Q: The target is an LTD domain-containing protein from unclassified Halobacteriales.

Target sequence: MQTDRNNQNENGTARTSDSARSPTEIETAEPVSEDIEIQAYSGADEGTMRSRERVEITNTSQELFDFGGFEIVIDGNERYTLEPETLLYPGSPIVLYTSGTKRPREILQMDPPIYEIHAGFEGSTLEGTGTIEIIRENGKTLVETKYDVR

Starting minibinder sequence: MSLQAELDEAERELRRAFDRLQRIKRRIAREGASPESRRELRRLQREFFHAYVDYRDWKRAVEEAQ

Co-folded model of the target and the binder:
């Protein structure tokens, strides 16, 4: 008999849900810049995948972070404040789509969950080179990186 | 290739990415994690997520053509 408490084989096609909305039972830590990797994608056709212009923010630590209230700033201009309880799980990204229609966030119930954010900035935001900053709720910069999608 | 054929191929790629991800997870469960295996796990998680998005996009395209 298998005694695995977490051997549930979650399909990545699961529906979005708010099951992670029990924050009083979820311990989170305070991130530092070394915990965070940022990757920008221009949305150009890249071989086997057609993807929208987006920023992927990845947690490289073993700690769970709540990025609610943090602000993502692109090129010192386009800004998006993450909704409360936007969780960044170990090894998983928060994905911020910079183009397209602004709409409510989605939670993909993968293992671990992935939060998709639809900022809906006008036009193309990620072109050429620039900067991406993540700003803590208190206004201090958590991390800043350069991107180059040329 | 037809929209359905594109969706079918995206679904197969999603299955393969899932299988690779499950394989690394089982290895880590058996042998413990290392900096290298954690990096590989993150890479495979990203690949699986990208395969899922591609599948979702083709699925929507098929639905819109109906």
């Amino acid at each position: 008999m298998q005694t695995d408490r977490n051997n549930q084989n979650e399909n990545g096609t699961a529906r979005t849900s708010d099951s992670a909305r029990s924050p009083t039972e979820i311990e989170t830590a305070e991130p530092v810049s070394e915990d965070i990797e940022i990757q920008a994608y221009s949305g150009a056709d890249e071989g086997t995948m057609r993807s929208r212009e987006r920023v992927e923010i990845t947690n490289t630590s073993q700690e769970l972070f709540d990025f609610g209230g943090f602000e993502i700033v692109i090129d010192g201009n386009e800004r998006y404040t993450l909704e409360p309880e936007t969780l960044l799980y170990p090894g998983s990204p928060i994905v911020l789509y910079t183009s397209g229609t602004k709409r409510p966030r989605e939670i993909l119930q993968m293992d671990p969950p992935i939060y998709e954010i639809h900022a809906g900035f006008e036009g193309s935001t990620l072109e050429g080179t620039g900067t991406i900053e993540i700003i803590r709720e208190n206004g201090k910069t958590l991390v800043e990186t350069k991107y180059d999608v040329r | 290739m037809s929209l359905q054929a594109e969706l079918d191929e995206a679904e197969r790629e999603l299955r393969r990415a899932f299988d690779r991800l499950q394989r690394i997870k089982r290895r880590i469960a058996r042998e413990g994690a290392s900096p290298e295996s954690r990096r590989e796990l993150r890479r495979l998680q990203r690949e699986f997520f990208h395969a899922y998005v591609d599948y979702r996009d083709w699925k929507r395209a098929v639905e819109e053509a109906q």

A: Every structure and outcome here reflects how a prediction sees the interface, and none is a laboratory measurement.

Q: What does F18Q do in the binder's first helix?

A: It gives a predicted gain and is carried forward. Neither the aromatic phenylalanine nor the polar glutamine keeps a steady contact with the target, so the contacts do not explain the improvement.

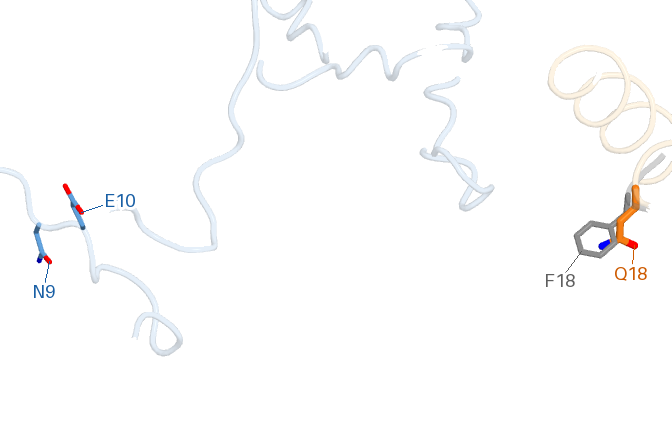
F18Q near target N9 and E10, with the old side chain gray, the new one orange and target residues blue. The close-ups each come from a single predicted structure, whose polar contacts are dashed; the text goes by what most predictions agree on, which may be fewer bonds.

Q: What about R46H+D54E+R56A, in the second helix?

A: Predicted affinity decreases sharply, and the mutant cannot be placed reliably on the target. Binder R46 and R56 had formed salt bridges with target E37 and E116, while D54 had no steady partner. Histidine is shorter and mostly uncharged, and alanine cannot pair with an acid, so losing those bridges is a plausible cause.

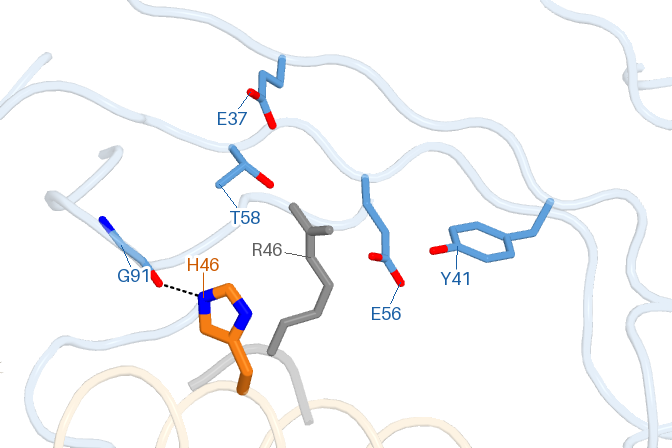
R46H with target E37, Y41 and E56.

Q: And R38W+R56Y+E64Y, along the same helix?

A: This is strongly disfavored by the calculation, with no dependable binding arrangement. Binder R38 had rested against target Q62, R56 had paired with target E116, and E64 had no lasting contact. Aromatic rings may suit those polar partners poorly, though the three effects cannot be separated.

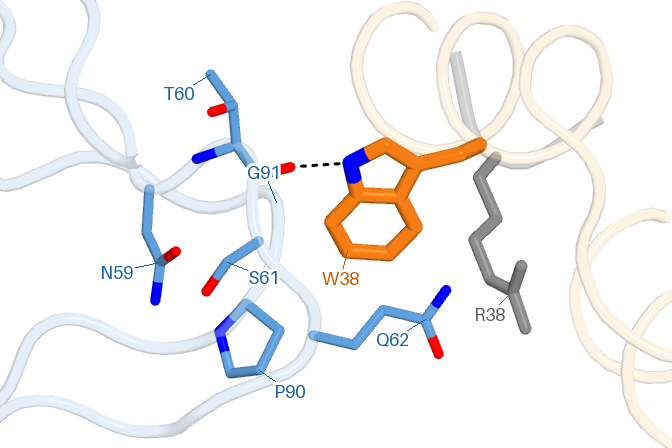
R38W with target T60, S61 and Q62.

Q: How does S34T+R42F+V53L fare?

A: It comes out far ahead in the prediction and becomes the best design so far. In the second helix, F42 keeps the arginine's contacts with target T60 and G91 and adds P90. L53 lightly reaches target R54 and E56, as well as the Y97 and E116 that valine grazed. T34, in the loop, stays out of contact, as serine did.

Elsewhere, binder Q45 gains a hydrogen bond to the target's G91 backbone, F49 gains target P93 but loses M110, and Y52 picks up M110. An aromatic ring against proline is an appealing explanation, but no mutation is isolated.

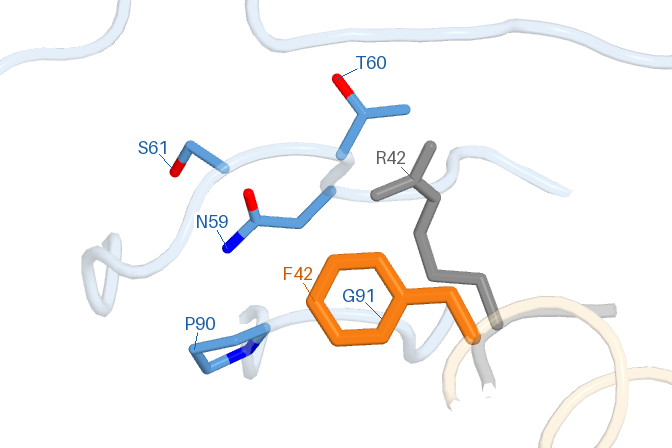
R42F with target T60, P90 and G91.

Q: What happens with L14Y+Q45L+F48D?

A: The prediction is essentially level, so it is not adopted. Y14, in the first helix, newly brushes target M110. In the second, L45 trades glutamine's hydrogen bond for contact with target G91 and P112, and D48 only grazes the M110 that phenylalanine lay against. These changes may be minor, or may cancel.

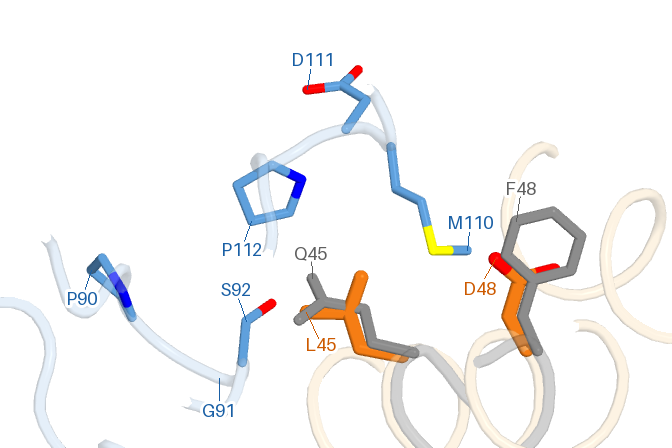
Q45L and F48D with target G91, M110 and P112.

Q: What does Y52H+L53V+D57Y do in the second helix?

A: It brings a large predicted loss, and the mutant's position becomes uncertain. Binder Y52 had covered target L108 and M110, a hydrophobic surface that probably suits the smaller, more polar histidine less well. L53V reverses part of the earlier gain's set of mutations, and Y57 adds bulk where aspartate just reached target R50 and S51. Any could contribute.

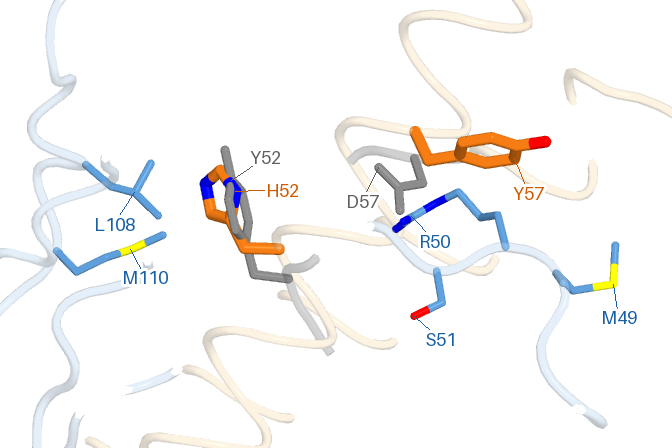
D57Y and Y52H with target R50, S51, L108 and M110.

Q: And F49Q+Y52F+L53Q, on that stretch of helix?

A: The mutant falls far behind in the prediction, without a trustworthy placement. Binder F49 had sat among target P93, V95, L108 and I114. Glutamine is likely a poor match for that nonpolar patch, and it also adds polarity at binder position 53. Y52F removes only a hydroxyl, but its effect is not separable.

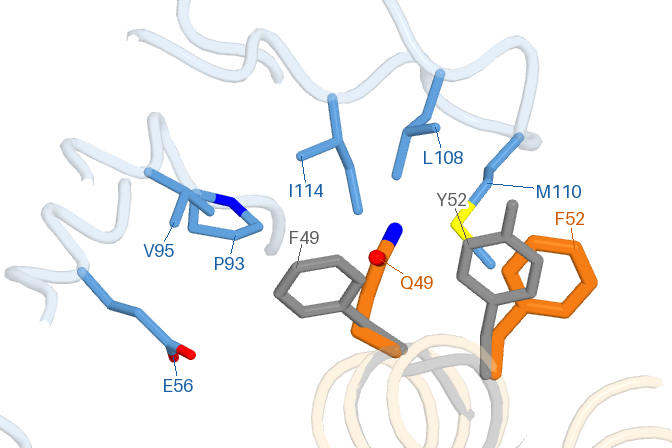
F49Q and Y52F laid onto the earlier design's pose, with target P93, V95, L108, M110 and I114.

Q: What about R39A, in the second helix?

A: Predicted affinity is about unchanged, and the mutation is not kept. Neither side chain holds a contact with the target, so this arginine appears dispensable.

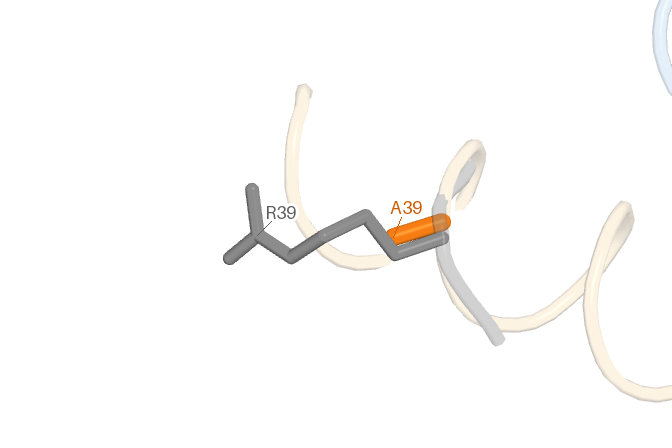
R39A, with no target residue close enough to draw.

Q: And R26A, in the first helix?

A: The calculation is indifferent, and the best design so far stays. Neither residue engages the target. Elsewhere, binder H50 and W58 lose their packing against target E56 and M49, at no evident cost.

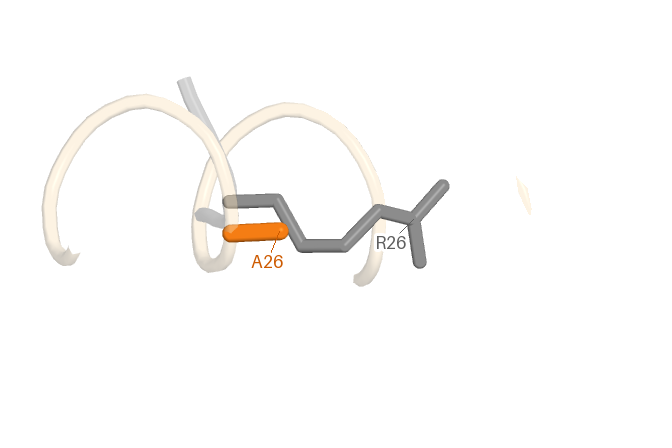
R26A, with no target residue near enough to show.

Q: What does L53K do in the second helix?

A: It is computed to be very unfavorable, leaving no reliable picture of the complex. Leucine made only light contact with target R54, E56, Y97 and E116. The two glutamates might seem to invite a lysine, but the target's arginine is close too, and a charge may be costly to enclose between the proteins. Even a lightly contacting position can be selective.

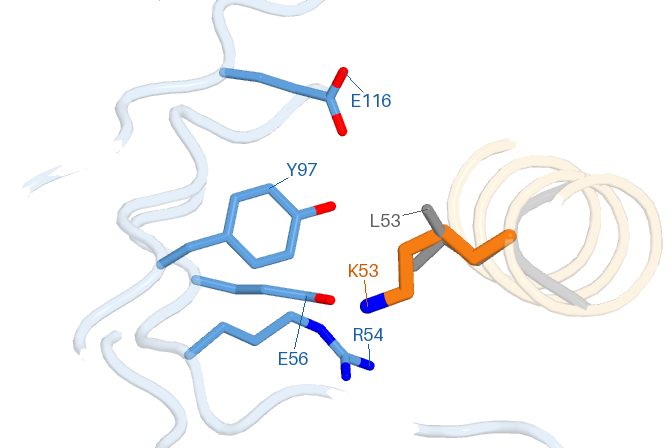
L53K laid onto the earlier design's pose, with target R54, E56, Y97 and E116.

Q: How does Q45L+F49M+D54E fare, in the same helix?

A: Predicted affinity drops steeply, and the binding arrangement is unresolved. Binder Q45 had bonded to the target's G91 backbone, and D54 had skimmed target M49. Since Q45L appeared in a neutral mutant, suspicion leans toward F49M: flexible methionine may fill the patch around target V95 less well than a flat ring.

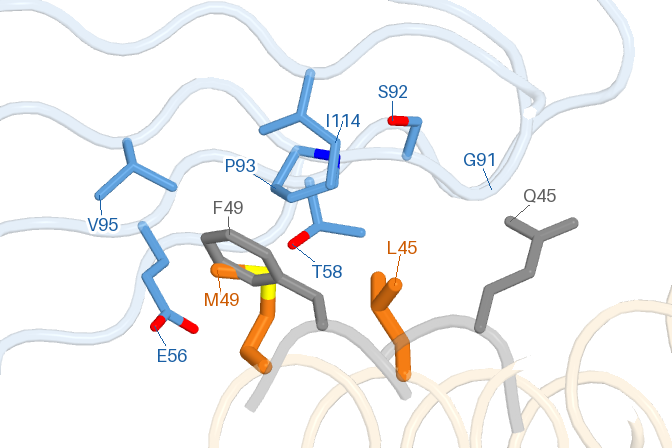
F49M and Q45L with target G91, P93, V95 and I114.

Q: What about F42M+L53E+R56L, also in the second helix?

A: The calculation heavily disfavors it and finds no convincing placement. The binder gives up the ring against target P90, and R56's hydrogen bond to target Y97 and salt bridge to E116. E53 also brings a negative charge toward target E56 and E116. Each is a plausible liability.

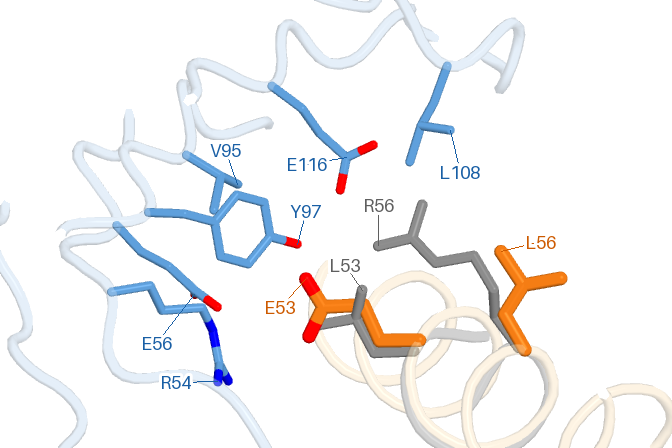
L53E and R56L laid onto the earlier design's pose, with target R54, E56, Y97 and E116.

Q: And R38E+F42L+Y52H, along that helix?

A: The result is a large predicted loss. E38 only grazes target Q62, L42 keeps target T60 and G91 but loses P90, and H52 keeps target M110 but loses L108. Binder Q45's backbone bond to target G91 and H50's packing against target E56 also go. The smaller side chains seem to cover too little surface.

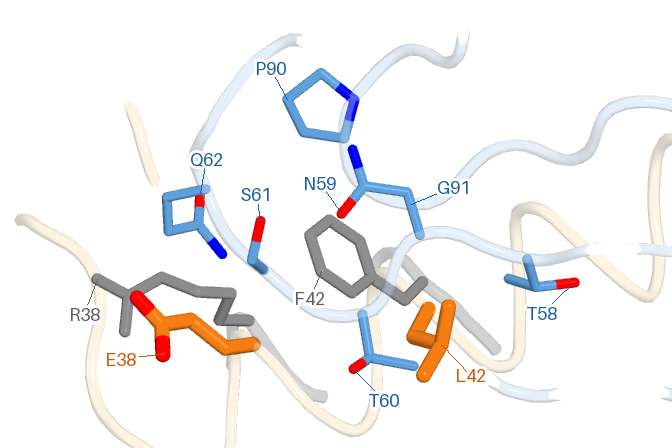
F42L and R38E with target T60, Q62, P90 and G91.

Q: What does F48D do by itself?

A: It is computed to be about neutral and is not carried forward. Close contact with target M110 fades to a light touch, while binder Q45 gains a hydrogen bond to target S92. This second-helix position probably lies at the rim, where an aromatic ring is optional.

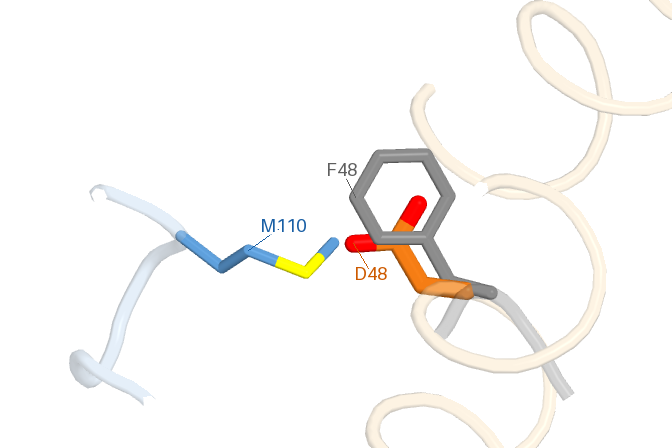
F48D with target M110.

Q: What happens with F49L+R56N+D57S, in the same helix?

A: It comes out well behind in the prediction, by a large margin. L49 retains target P93 and I114 but loses V95 and L108, and N56 no longer reaches target Y97 or E116. Binder Q45 loses its bond to target G91, and H50 its packing against target E56. S57 gains contact and a backbone hydrogen bond with target R50, apparently too little to compensate.

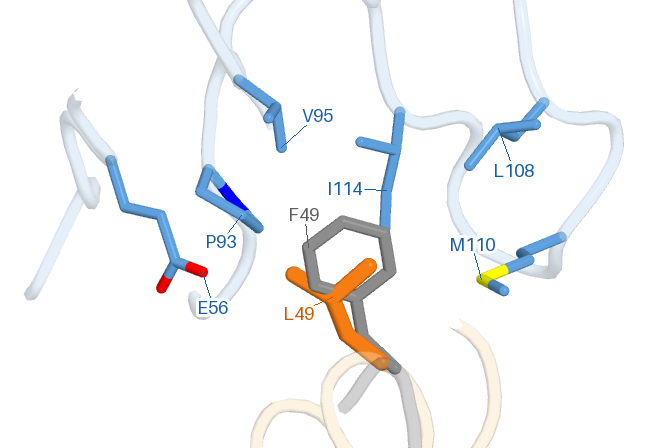
F49L with target P93, V95, L108 and I114.

Q: And F42Y+L53V+R56E, in the second helix?

A: Predicted affinity decreases greatly. Y42 keeps target P90 and G91 but loses T60, and V53 grazes only target R54 and Y97. The binder's new E56 has no steady partner and may be repelled by target E116. Binder R46 loses its bridge to target E37 and H50 its packing against target E56, although Q45 and R60 gain target P112 and R52. The charge reversal is a likely, unproven contributor.

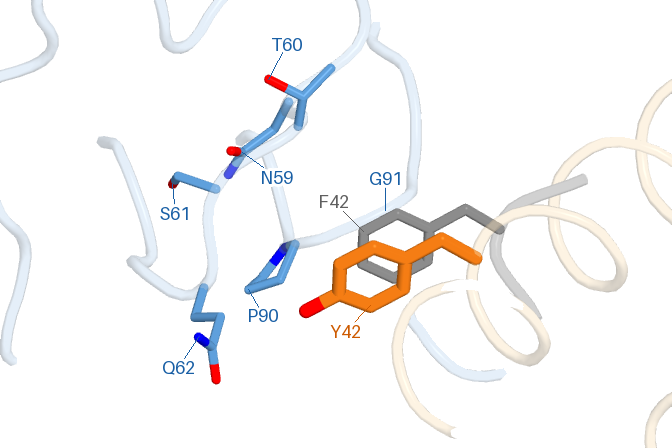
F42Y with target T60, P90 and G91.

Q: How does R26A+Q45Y+D54E fare?

A: It is favored by the calculation and becomes the best design so far. In the second helix, Y45 replaces the bond to target G91 with a broad contact across target S92, M110, D111, P112 and I114, plus a hydrogen bond to the P112 backbone. Binder R46 gains a hydrogen bond to target Y41, and F49 regains target M110.

A26 stays out of contact and was neutral alone, while E54 skims target M49 as aspartate did. The tyrosine is therefore the likeliest source, though it is not isolated.

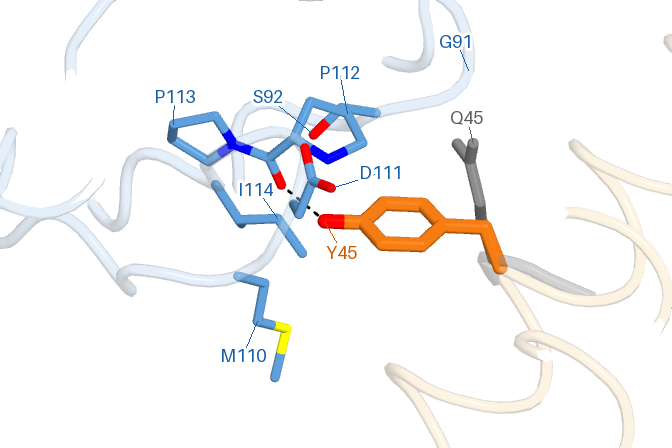
Q45Y with target S92, M110, D111, P112 and I114.

Q: What about Y45F+E54M+R56K, in the second helix?

A: There is no appreciable predicted change, so it is not adopted. F45 covers the same target residues without the hydrogen bond, suggesting that the ring matters more than the hydroxyl. M54 still skims target M49. K56 loses target Y97 and only grazes E116, but preserves the positive charge. New contacts from binder L53, W58 and R60 to target R54, E46 and R50, respectively, may offset the losses.

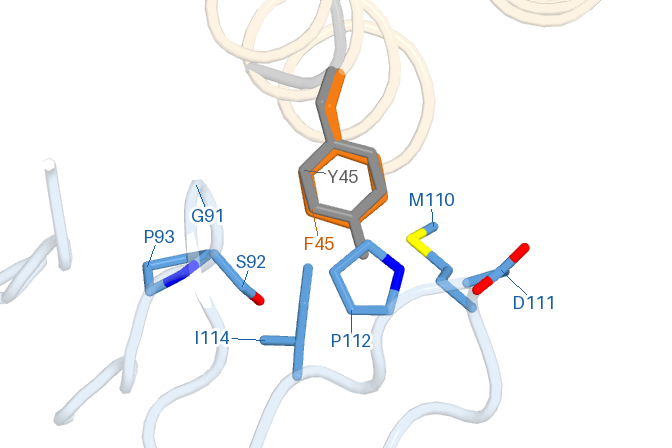
Y45F with target S92, M110, P112 and I114.

Q: And Y45F+F49S+D57A, in that helix?

A: This is computed to be highly unfavorable and is set aside. Of phenylalanine's hydrophobic partners, S49 keeps only target P93. F45 now lies against target G91, S92 and P112, A57 loses the light touch on target R50 and S51, and binder R46 loses its bond to target Y41. Because Y45F was tolerated in other company, the vacated patch at binder position 49 is the likeliest cause.

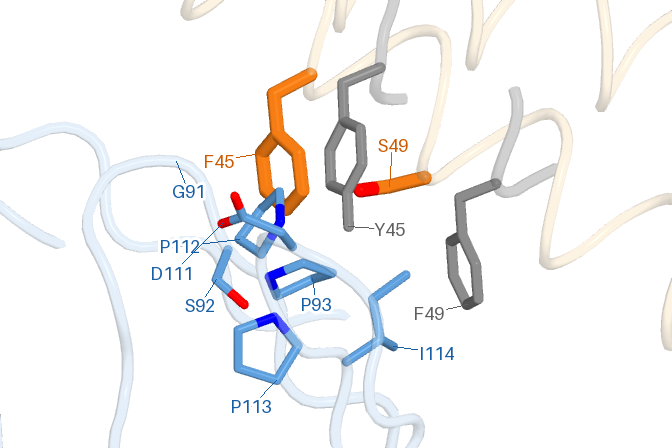
Y45F and F49S with target G91, S92, P93, P112 and I114.

Q: Which design is best overall?

A: It carries F18Q+R26A+S34T+R42F+Q45Y+V53L+D54E, a large predicted gain over the start, with a confidently modelled interface.

Final sequence: MSLQAELDEAERELRRAQDRLQRIKARIAREGATPESRRELFRLYREFFHAYLEYRDWKRAVEEAQ

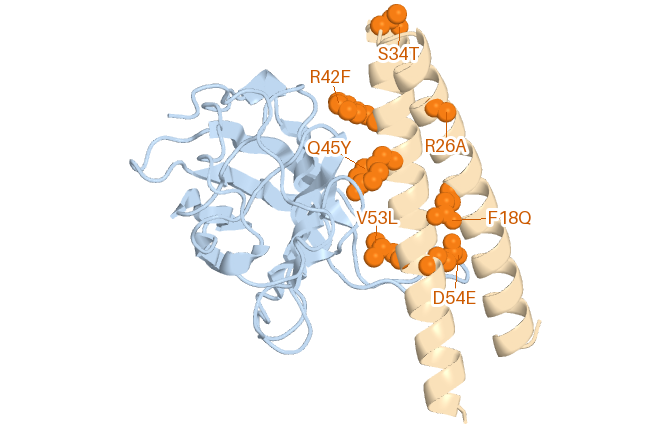
The final complex, with the target pale blue, the binder pale orange and side chains that differ from the start as orange spheres.

Q: What does this target want from a binder?

A: The predictions favor a row of aromatic side chains on the second helix: F42 against target T60, P90 and G91, tyrosine or phenylalanine at 45 around target P112, F49 on the patch of target P93, V95, L108, M110 and I114, and Y52 over target L108 and M110. Binder position 53 does best with leucine, in the combinations tried.

Around these, the favored design pairs positive side chains with target acids: K25 with D111, R46 with E37, and R56 with E116, where lysine may substitute. Binder R38 and H50 add hydrogen bonds to target Q62 and E56, and W58 rests against target M49. Binder positions 26, 39 and 48 appear tolerant.

The predictions disfavor lysine at binder position 53, and every mutant that replaces F49 or Y52, or removes the positive charge at 56. Those last warnings come from combined mutations, so they are less certain for any single residue.